# Mutational analysis of a minibinder against a BlaI/MecI/CopY family regulator

Target, a BlaI/MecI/CopY family transcriptional regulator from Actinomycetes (possibly a single domain): MEGEVLAALWGTGRALTPAQIQAEIGGLAYNTVHTILKRLYDKGLVLRDVDGRRGAYRPAKDAAQLTAEAMRAALDRCPDPAAALRRFVTGLTADEE

Starting binder, 94 residues: SLTSSAIALIRRVIDALEAARDASPAEQARIFNDGLAEIYRTVEDEFAESDDPDAERTTFTIFDILTEGVVAHERGEDPLPIARSLLRALERLQ

The two are predicted to dock like this:
Amino acid sequence: MEGEVLAALWGTGRALTPAQIQAEIGGLAYNTVHTILKRLYDKGLVLRDVDGRRGAYRPAKDAAQLTAEAMRAALDRCPDPAAALRRFVTGLTADEE
Amino acid sequence: SLTSSAIALIRRVIDALEAARDASPAEQARIFNDGLAEIYRTVEDEFAESDDPDAERTTFTIFDILTEGVVAHERGEDPLPIARSLLRALERLQ
């Protein structure tokens, strides 16, 4: 849920209001979007944007930075991270390179 | 004002919950959740049109108050006591 909200913010390239986030994701109750945004804000993962986008949020970290952090967390849980990394690299497509 | 609008709307939620005191928990939850969603939307819309220099801070403070109520309800607290607590918190902003 929190990752989906962050992905919506990165995907549009601009700050979004809670209503715009709800419309972008779909399938979330409006109150749930507010709850998720409050949690992300308290964690410092989103900022409350004041620049002409009243009531909007933007991500505090870029998508690559957060993705790298998630990949590290997954590797930290892995019994053999070198093997996991080798399989990941072998599976890359030409577009991903 | 943003706060006056939120207070008026939460009072309507309280009145509706009092009238529905004997309704099913599902109906009481619907009244509470739909009521709070209306408050969020109304405050967001009024903020977009406000020229008050404090409107942003007030809007997010109201949102944070409402969100505490949503979380309390998700944890199993009853809607009517929550709504009354939200009214008190909003009145302190005035």

The target site comprised a helical face (Tyr30, Asn31, His34, Thr35, Lys38, Arg39) and a neighboring strand-and-loop segment running from Arg48 to Tyr57. The starting binder covered it with helices 2 and 3 and their connecting loop. All structures and effects on binding came from computational prediction, and none was measured. Mutations refer to the binder, and each trial was compared with the parent sequence, the best design at that point.

## Trial 1

Tyr40Ser was expected to reduce affinity. In helix 2, the tyrosine had packed against target Tyr30, Asn31 and His34, whereas serine no longer reached Asn31. Backbone hydrogen bonds from binder Ala37 and Phe47 also disappeared, suggesting that the large ring helped seat the helix.

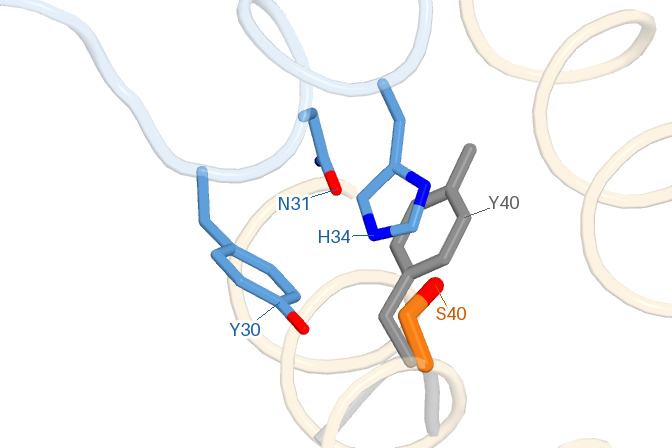
Tyr40Ser beside target Tyr30, Asn31 and His34, with the old side chain gray, the new one orange and target residues blue. In every panel, a dashed line is a polar contact in that particular model; some don't hold up in repeat predictions, and the text doesn't count them.

## Trial 2

With Tyr40Ile/Arg41Ala/Val70Ile, predicted binding was much weaker, and the binder could not be placed reliably. The original residues had all touched target Tyr30 or Asn31. Losing the aromatic ring may have contributed, as in trial 1, but the three effects could not be separated.

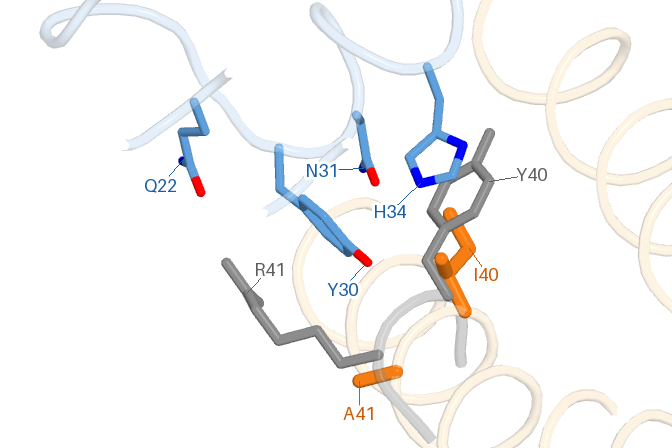
Tyr40Ile and Arg41Ala with target Gln22, Tyr30, Asn31 and His34.

## Trial 3

Val71Glu left predicted affinity essentially unchanged. The valine in helix 3 had only grazed target Thr35. Glutamate packed against it and formed a salt bridge with target Arg39, as did binder Glu74. The cost of stripping water from these charges may have offset their attraction.

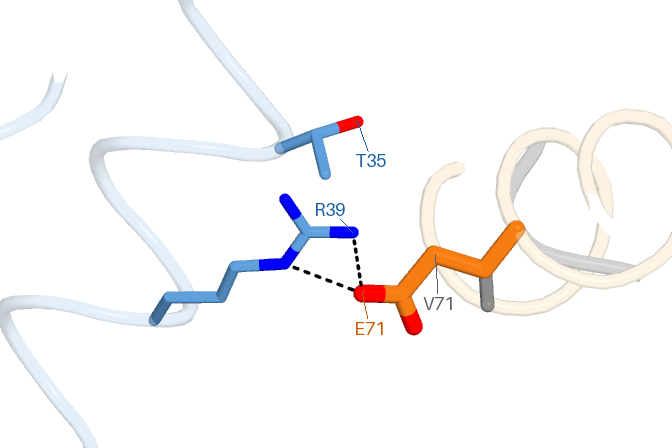
Val71Glu with target Thr35 and Arg39.

## Trial 4

Predicted affinity fell sharply with Asn33Arg/Asp51Asn/Asp64Glu, and no dependable complex emerged. In the parent sequence, Asn33 made a backbone hydrogen bond with target Asn31, Asp51 brushed target Arg54, and Asp64 paired with target Arg48. The mutations also raised the binder's net charge, plausibly a poor match for this arginine-rich site.

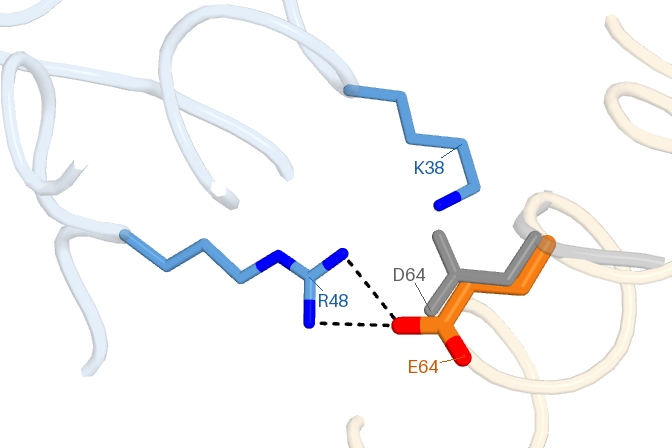
Asp64Glu with target Lys38 and Arg48.

## Trial 5

Leu36Asn/Phe60Ile/Asp64Glu was expected to hurt binding. Asn36 gained a hydrogen bond to target Asn31, but Ile60 kept only target Arg48 of the phenylalanine's partners, losing Gly55 and Tyr57. Glu64 still touched target Lys38 but lacked the salt bridge to Arg48. The losses along helix 3 probably outweighed the new bond, and preserving a charge had not preserved its pairing.

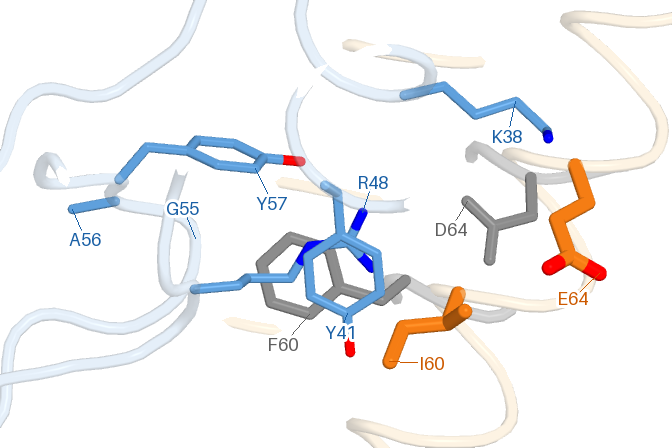
Phe60Ile and Asp64Glu with target Lys38, Arg48, Gly55 and Tyr57 among nearby residues.

## Trial 6

For Leu36Arg/Ser50Arg/Asp64Glu, predicted binding was far weaker, with no trustworthy placement. Leu36 had scarcely met target Asn31, while loop residue Ser50 had made a backbone hydrogen bond with target Arg54. The added arginines may have been repelled by the basic site. Asp64Glu had now appeared in three unfavorable variants, though never alone.

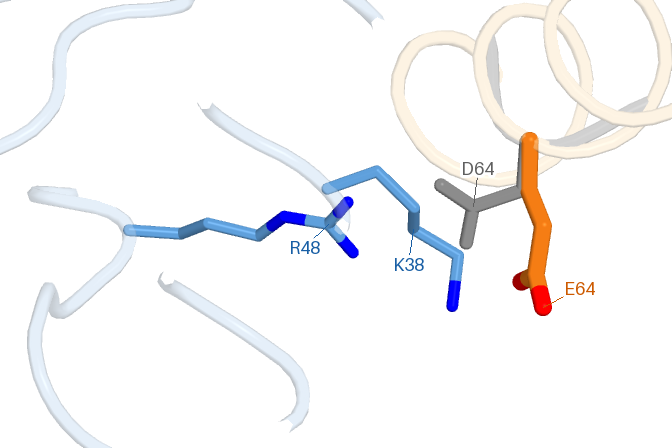
Asp64Glu overlaid on the parent's pose, with target Lys38 and Arg48.

## Trial 7

Thr67Ile was expected to enhance affinity. Like threonine, isoleucine packed against target Thr35 and Lys38 from helix 3, but its larger nonpolar surface probably suited the threonine methyl group and lysine carbon chain better. Binder Asp64 also gained a salt bridge with Lys38, and binder Glu44 a hydrogen bond to target His34. This variant became the parent sequence.

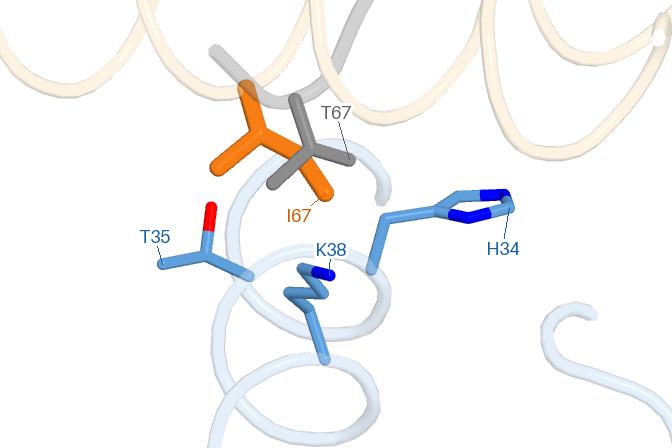
Thr67Ile with target His34, Thr35 and Lys38.

## Trial 8

Predicted affinity rose with Phe47Arg/Phe60Tyr/Val71Glu. Arg47, in helix 2, exchanged the phenylalanine's packing and backbone bond for a salt bridge with target Asp49. Tyr60 kept the contact with target Arg48 and added a hydrogen bond to Asp49, while Glu71 paired with target Arg39. Binder Glu44 lost hydrogen bonds to target Tyr30 and His34. Because Val71Glu alone had been neutral, the contacts with Asp49 were the likelier source of the gain. All three mutations were carried forward.

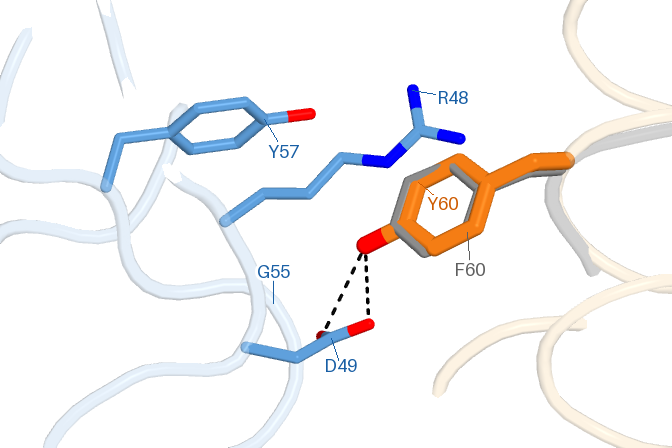
Phe60Tyr with target Arg48, Asp49, Gly55 and Tyr57.

## Trial 9

Tyr40Glu/Arg47Lys/Glu71Tyr was expected to reduce affinity greatly, and the binding arrangement became uncertain. The mutations removed the ring lying against target Tyr30, Asn31 and His34 and replaced the binder's partners for target Asp49 and Arg39. The result was consistent with a preference for tyrosine at position 40, without isolating it.

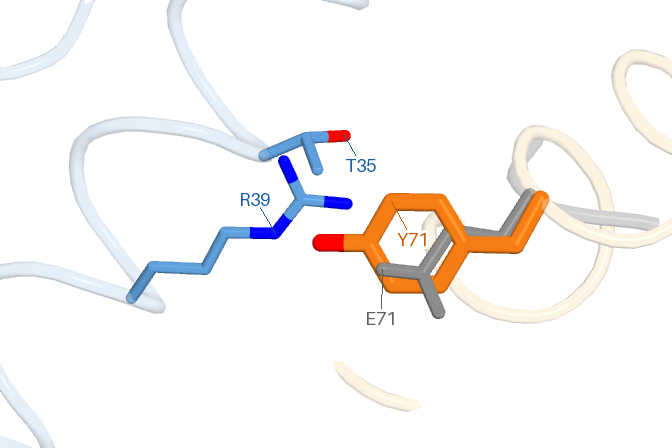
Glu71Tyr overlaid on the parent's pose, with target Thr35 and Arg39.

## Trial 10

Predicted binding was stronger with Leu36Val/Glu56Pro/Phe63Trp. Val36, like leucine, hardly touched target Asn31. In helix 3, Pro56 removed a negative charge close to target Asp49 and packed against target Val50. Trp63 extended the phenylalanine's contact with target His34 to Pro18 and Gly55.

Binder Arg47 traded its salt bridge for hydrogen bonds to the backbone of target Asp49 and Gly52. The Tyr60 hydrogen bond from trial 8 and the Asp64 salt bridge from trial 7 were also lost. Relieved repulsion and broader packing could both explain the net gain, and all three mutations joined the parent sequence.

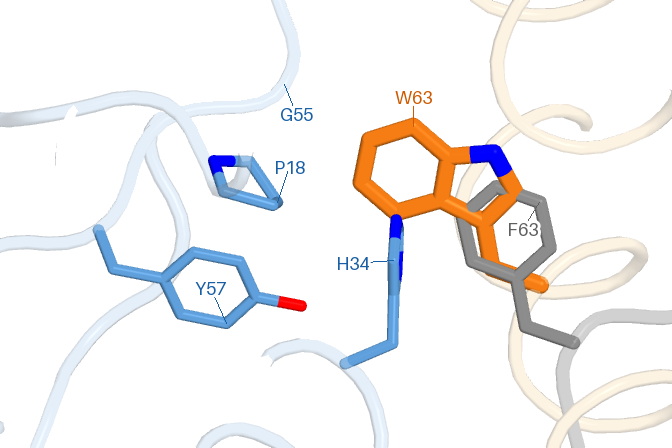
Phe63Trp with target Pro18, His34, Gly55 and Tyr57.

## Trial 11

Glu68Asp had no appreciable effect on predicted affinity. Neither side chain at this helix 3 position made lasting contact with the target, which probably explained the tolerance. The mutation was not retained.

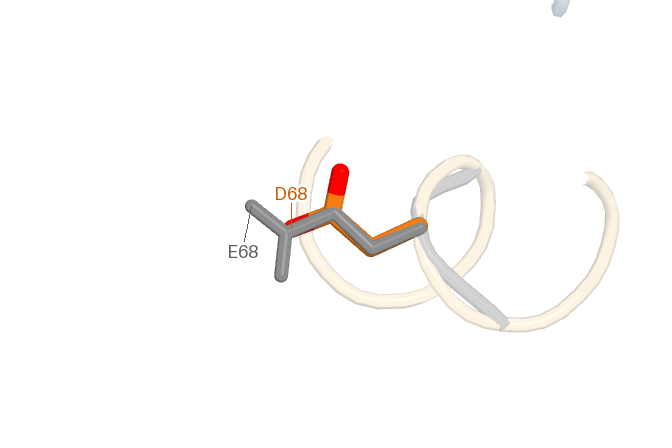
Glu68Asp, with no target residue near enough to draw.

## Trial 12

With Arg41Lys/Ala48Asp/Glu71Asp, predicted affinity fell steeply. Lys41 preserved packing on target Tyr30, but the shorter Asp71 lost the salt bridge to target Arg39. Binder Ala48, in helix 2, had lain against target Arg53 and Arg54 and made a backbone hydrogen bond with Arg53, whereas aspartate barely reached either. Binder Glu44 and Asp45 also lost their hold on this loop. Despite its complementary charge, aspartate may have disturbed a close fit that alanine allowed.

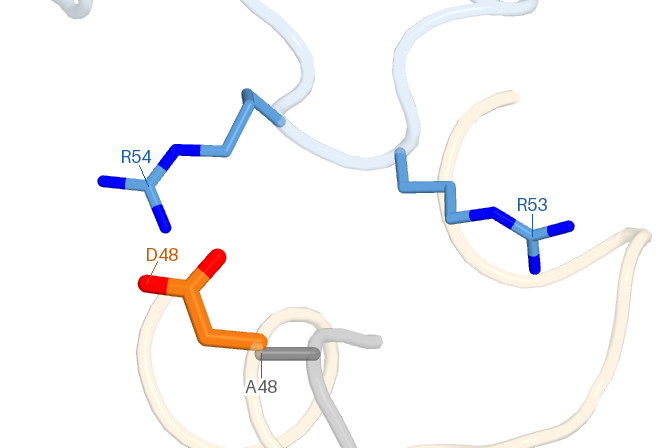
Ala48Asp with target Arg53 and Arg54.

## Trial 13

Predicted binding was about the same with Ile82Val. This helix 4 position had no steady contact with the target before or after. The salt bridge between binder Glu74 and target Arg39 disappeared, suggesting that it contributed little. The parent sequence was kept.

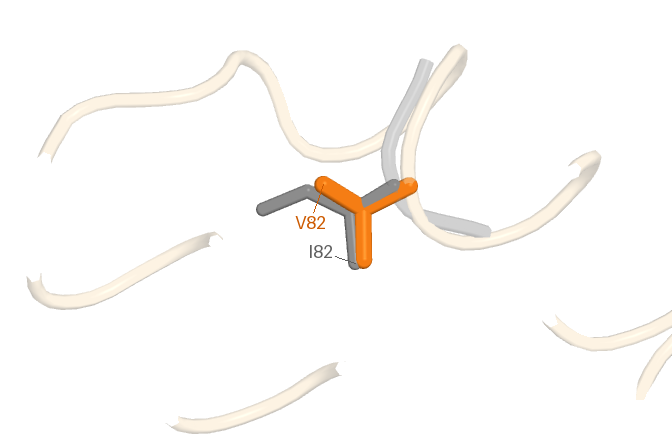
Ile82Val, with no target residue within drawing range.

## Trial 14

Ser50Tyr was expected to hurt binding severely. The serine in the binder's loop had made a backbone hydrogen bond with target Arg53, which tyrosine only skimmed. Binder Glu44 lost its contacts with target Arg54 and Gly55, and binder Asp45 its salt bridge with Arg54. The bulky ring probably kept the two loops from fitting together.

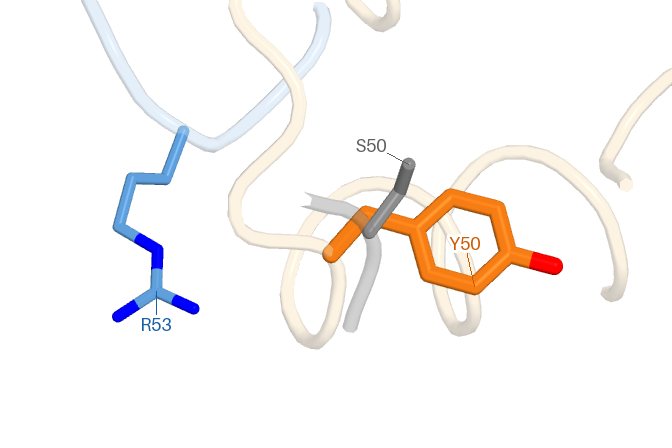
Ser50Tyr with target Arg53.

## Trial 15

Arg41Lys/Asp64Ala/Glu71Arg made predicted binding far weaker and left no credible docked structure. Lysine at position 41 had still reached target Tyr30 in trial 12. The other two mutations removed the acidic partners of target Arg48 and Arg39 and put a like charge opposite the latter, so electrostatic mismatch was a plausible cause.

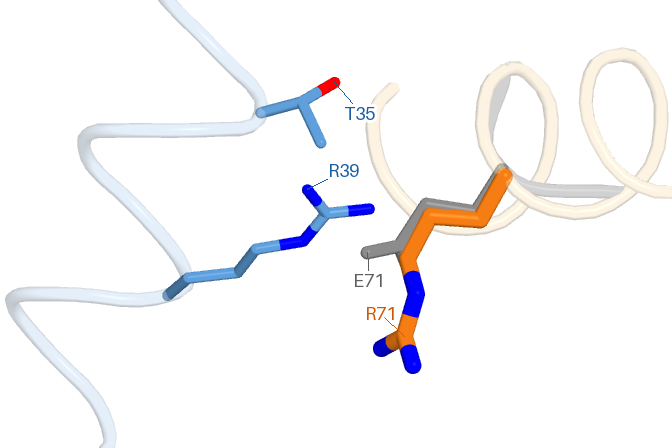
Glu71Arg overlaid on the parent's pose, with target Thr35 and Arg39.

## Trial 16

A large fall in predicted affinity accompanied Glu44Phe/Ala48Asp/Ile67Asp, and the binder shifted on the target. Phe44 packed against target His34 and Arg48, abandoning the glutamate's contacts with Arg54 and Gly55. Asp48 lost touch with the target, and binder Asp45 and Arg47 lost bonds to its loop. Asp67 hydrogen-bonded to target Thr35 but no longer packed on His34. New contacts, including those of binder Tyr60 with target Tyr41 and Asp42, apparently could not compensate for releasing the loop.

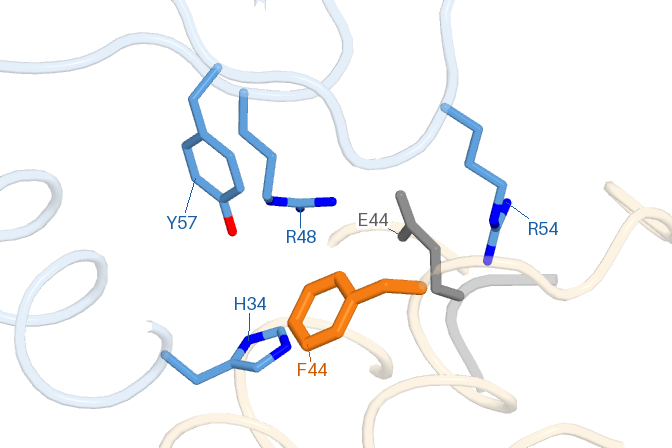
Glu44Phe with target His34, Arg48, Arg54 and Tyr57, the old binder overlaid on the new pose.

## Final design and target preferences

The best design came from trial 10 and carried Leu36Val/Phe47Arg/Glu56Pro/Phe60Tyr/Phe63Trp/Thr67Ile/Val71Glu. Its interface was modelled with confidence, and its predicted binding was much stronger than that of the starting binder.

Final sequence: SLTSSAIALIRRVIDALEAARDASPAEQARIFNDGVAEIYRTVEDERAESDDPDAPRTTYTIWDILIEGVEAHERGEDPLPIARSLLRALERLQ

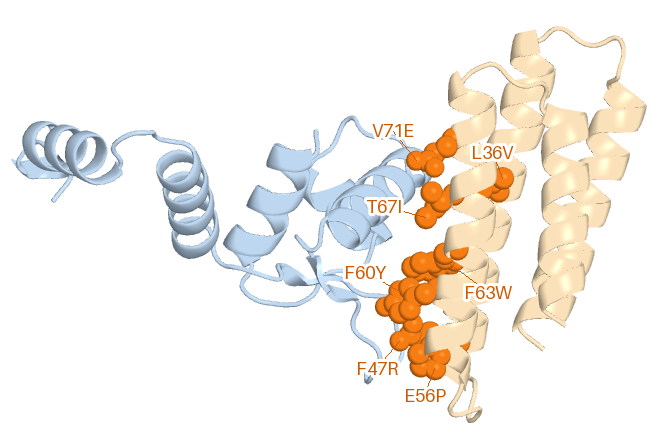
The final complex, with the target pale blue, the binder pale orange and side chains that differ from the start as orange spheres.

On the target's helical face, the predictions favored aromatic and nonpolar side chains: binder Tyr40 against Tyr30, Asn31 and His34, Trp63 against Pro18 and His34, and Ile67 against His34 and Lys38. Along the target's strand and loop, they favored binder Arg47 and Tyr60 as hydrogen-bond donors, uncharged Pro56 against Val50, and small residues at binder positions 48 and 50. Acidic binder residues Glu44, Asp45 and Asp64 complemented target Arg54 and Arg48, while pairing with target Arg39 appeared to add little by itself.

The predictions disfavored shrinking Tyr40 or placing a bulky ring at position 50. Variants that replaced Asp64, put aspartate at position 48 or added positive charge away from target Asp49 also fared poorly. These last patterns, like the preferences at positions 47, 56, 60 and 63, rested on combined mutations and were less certain.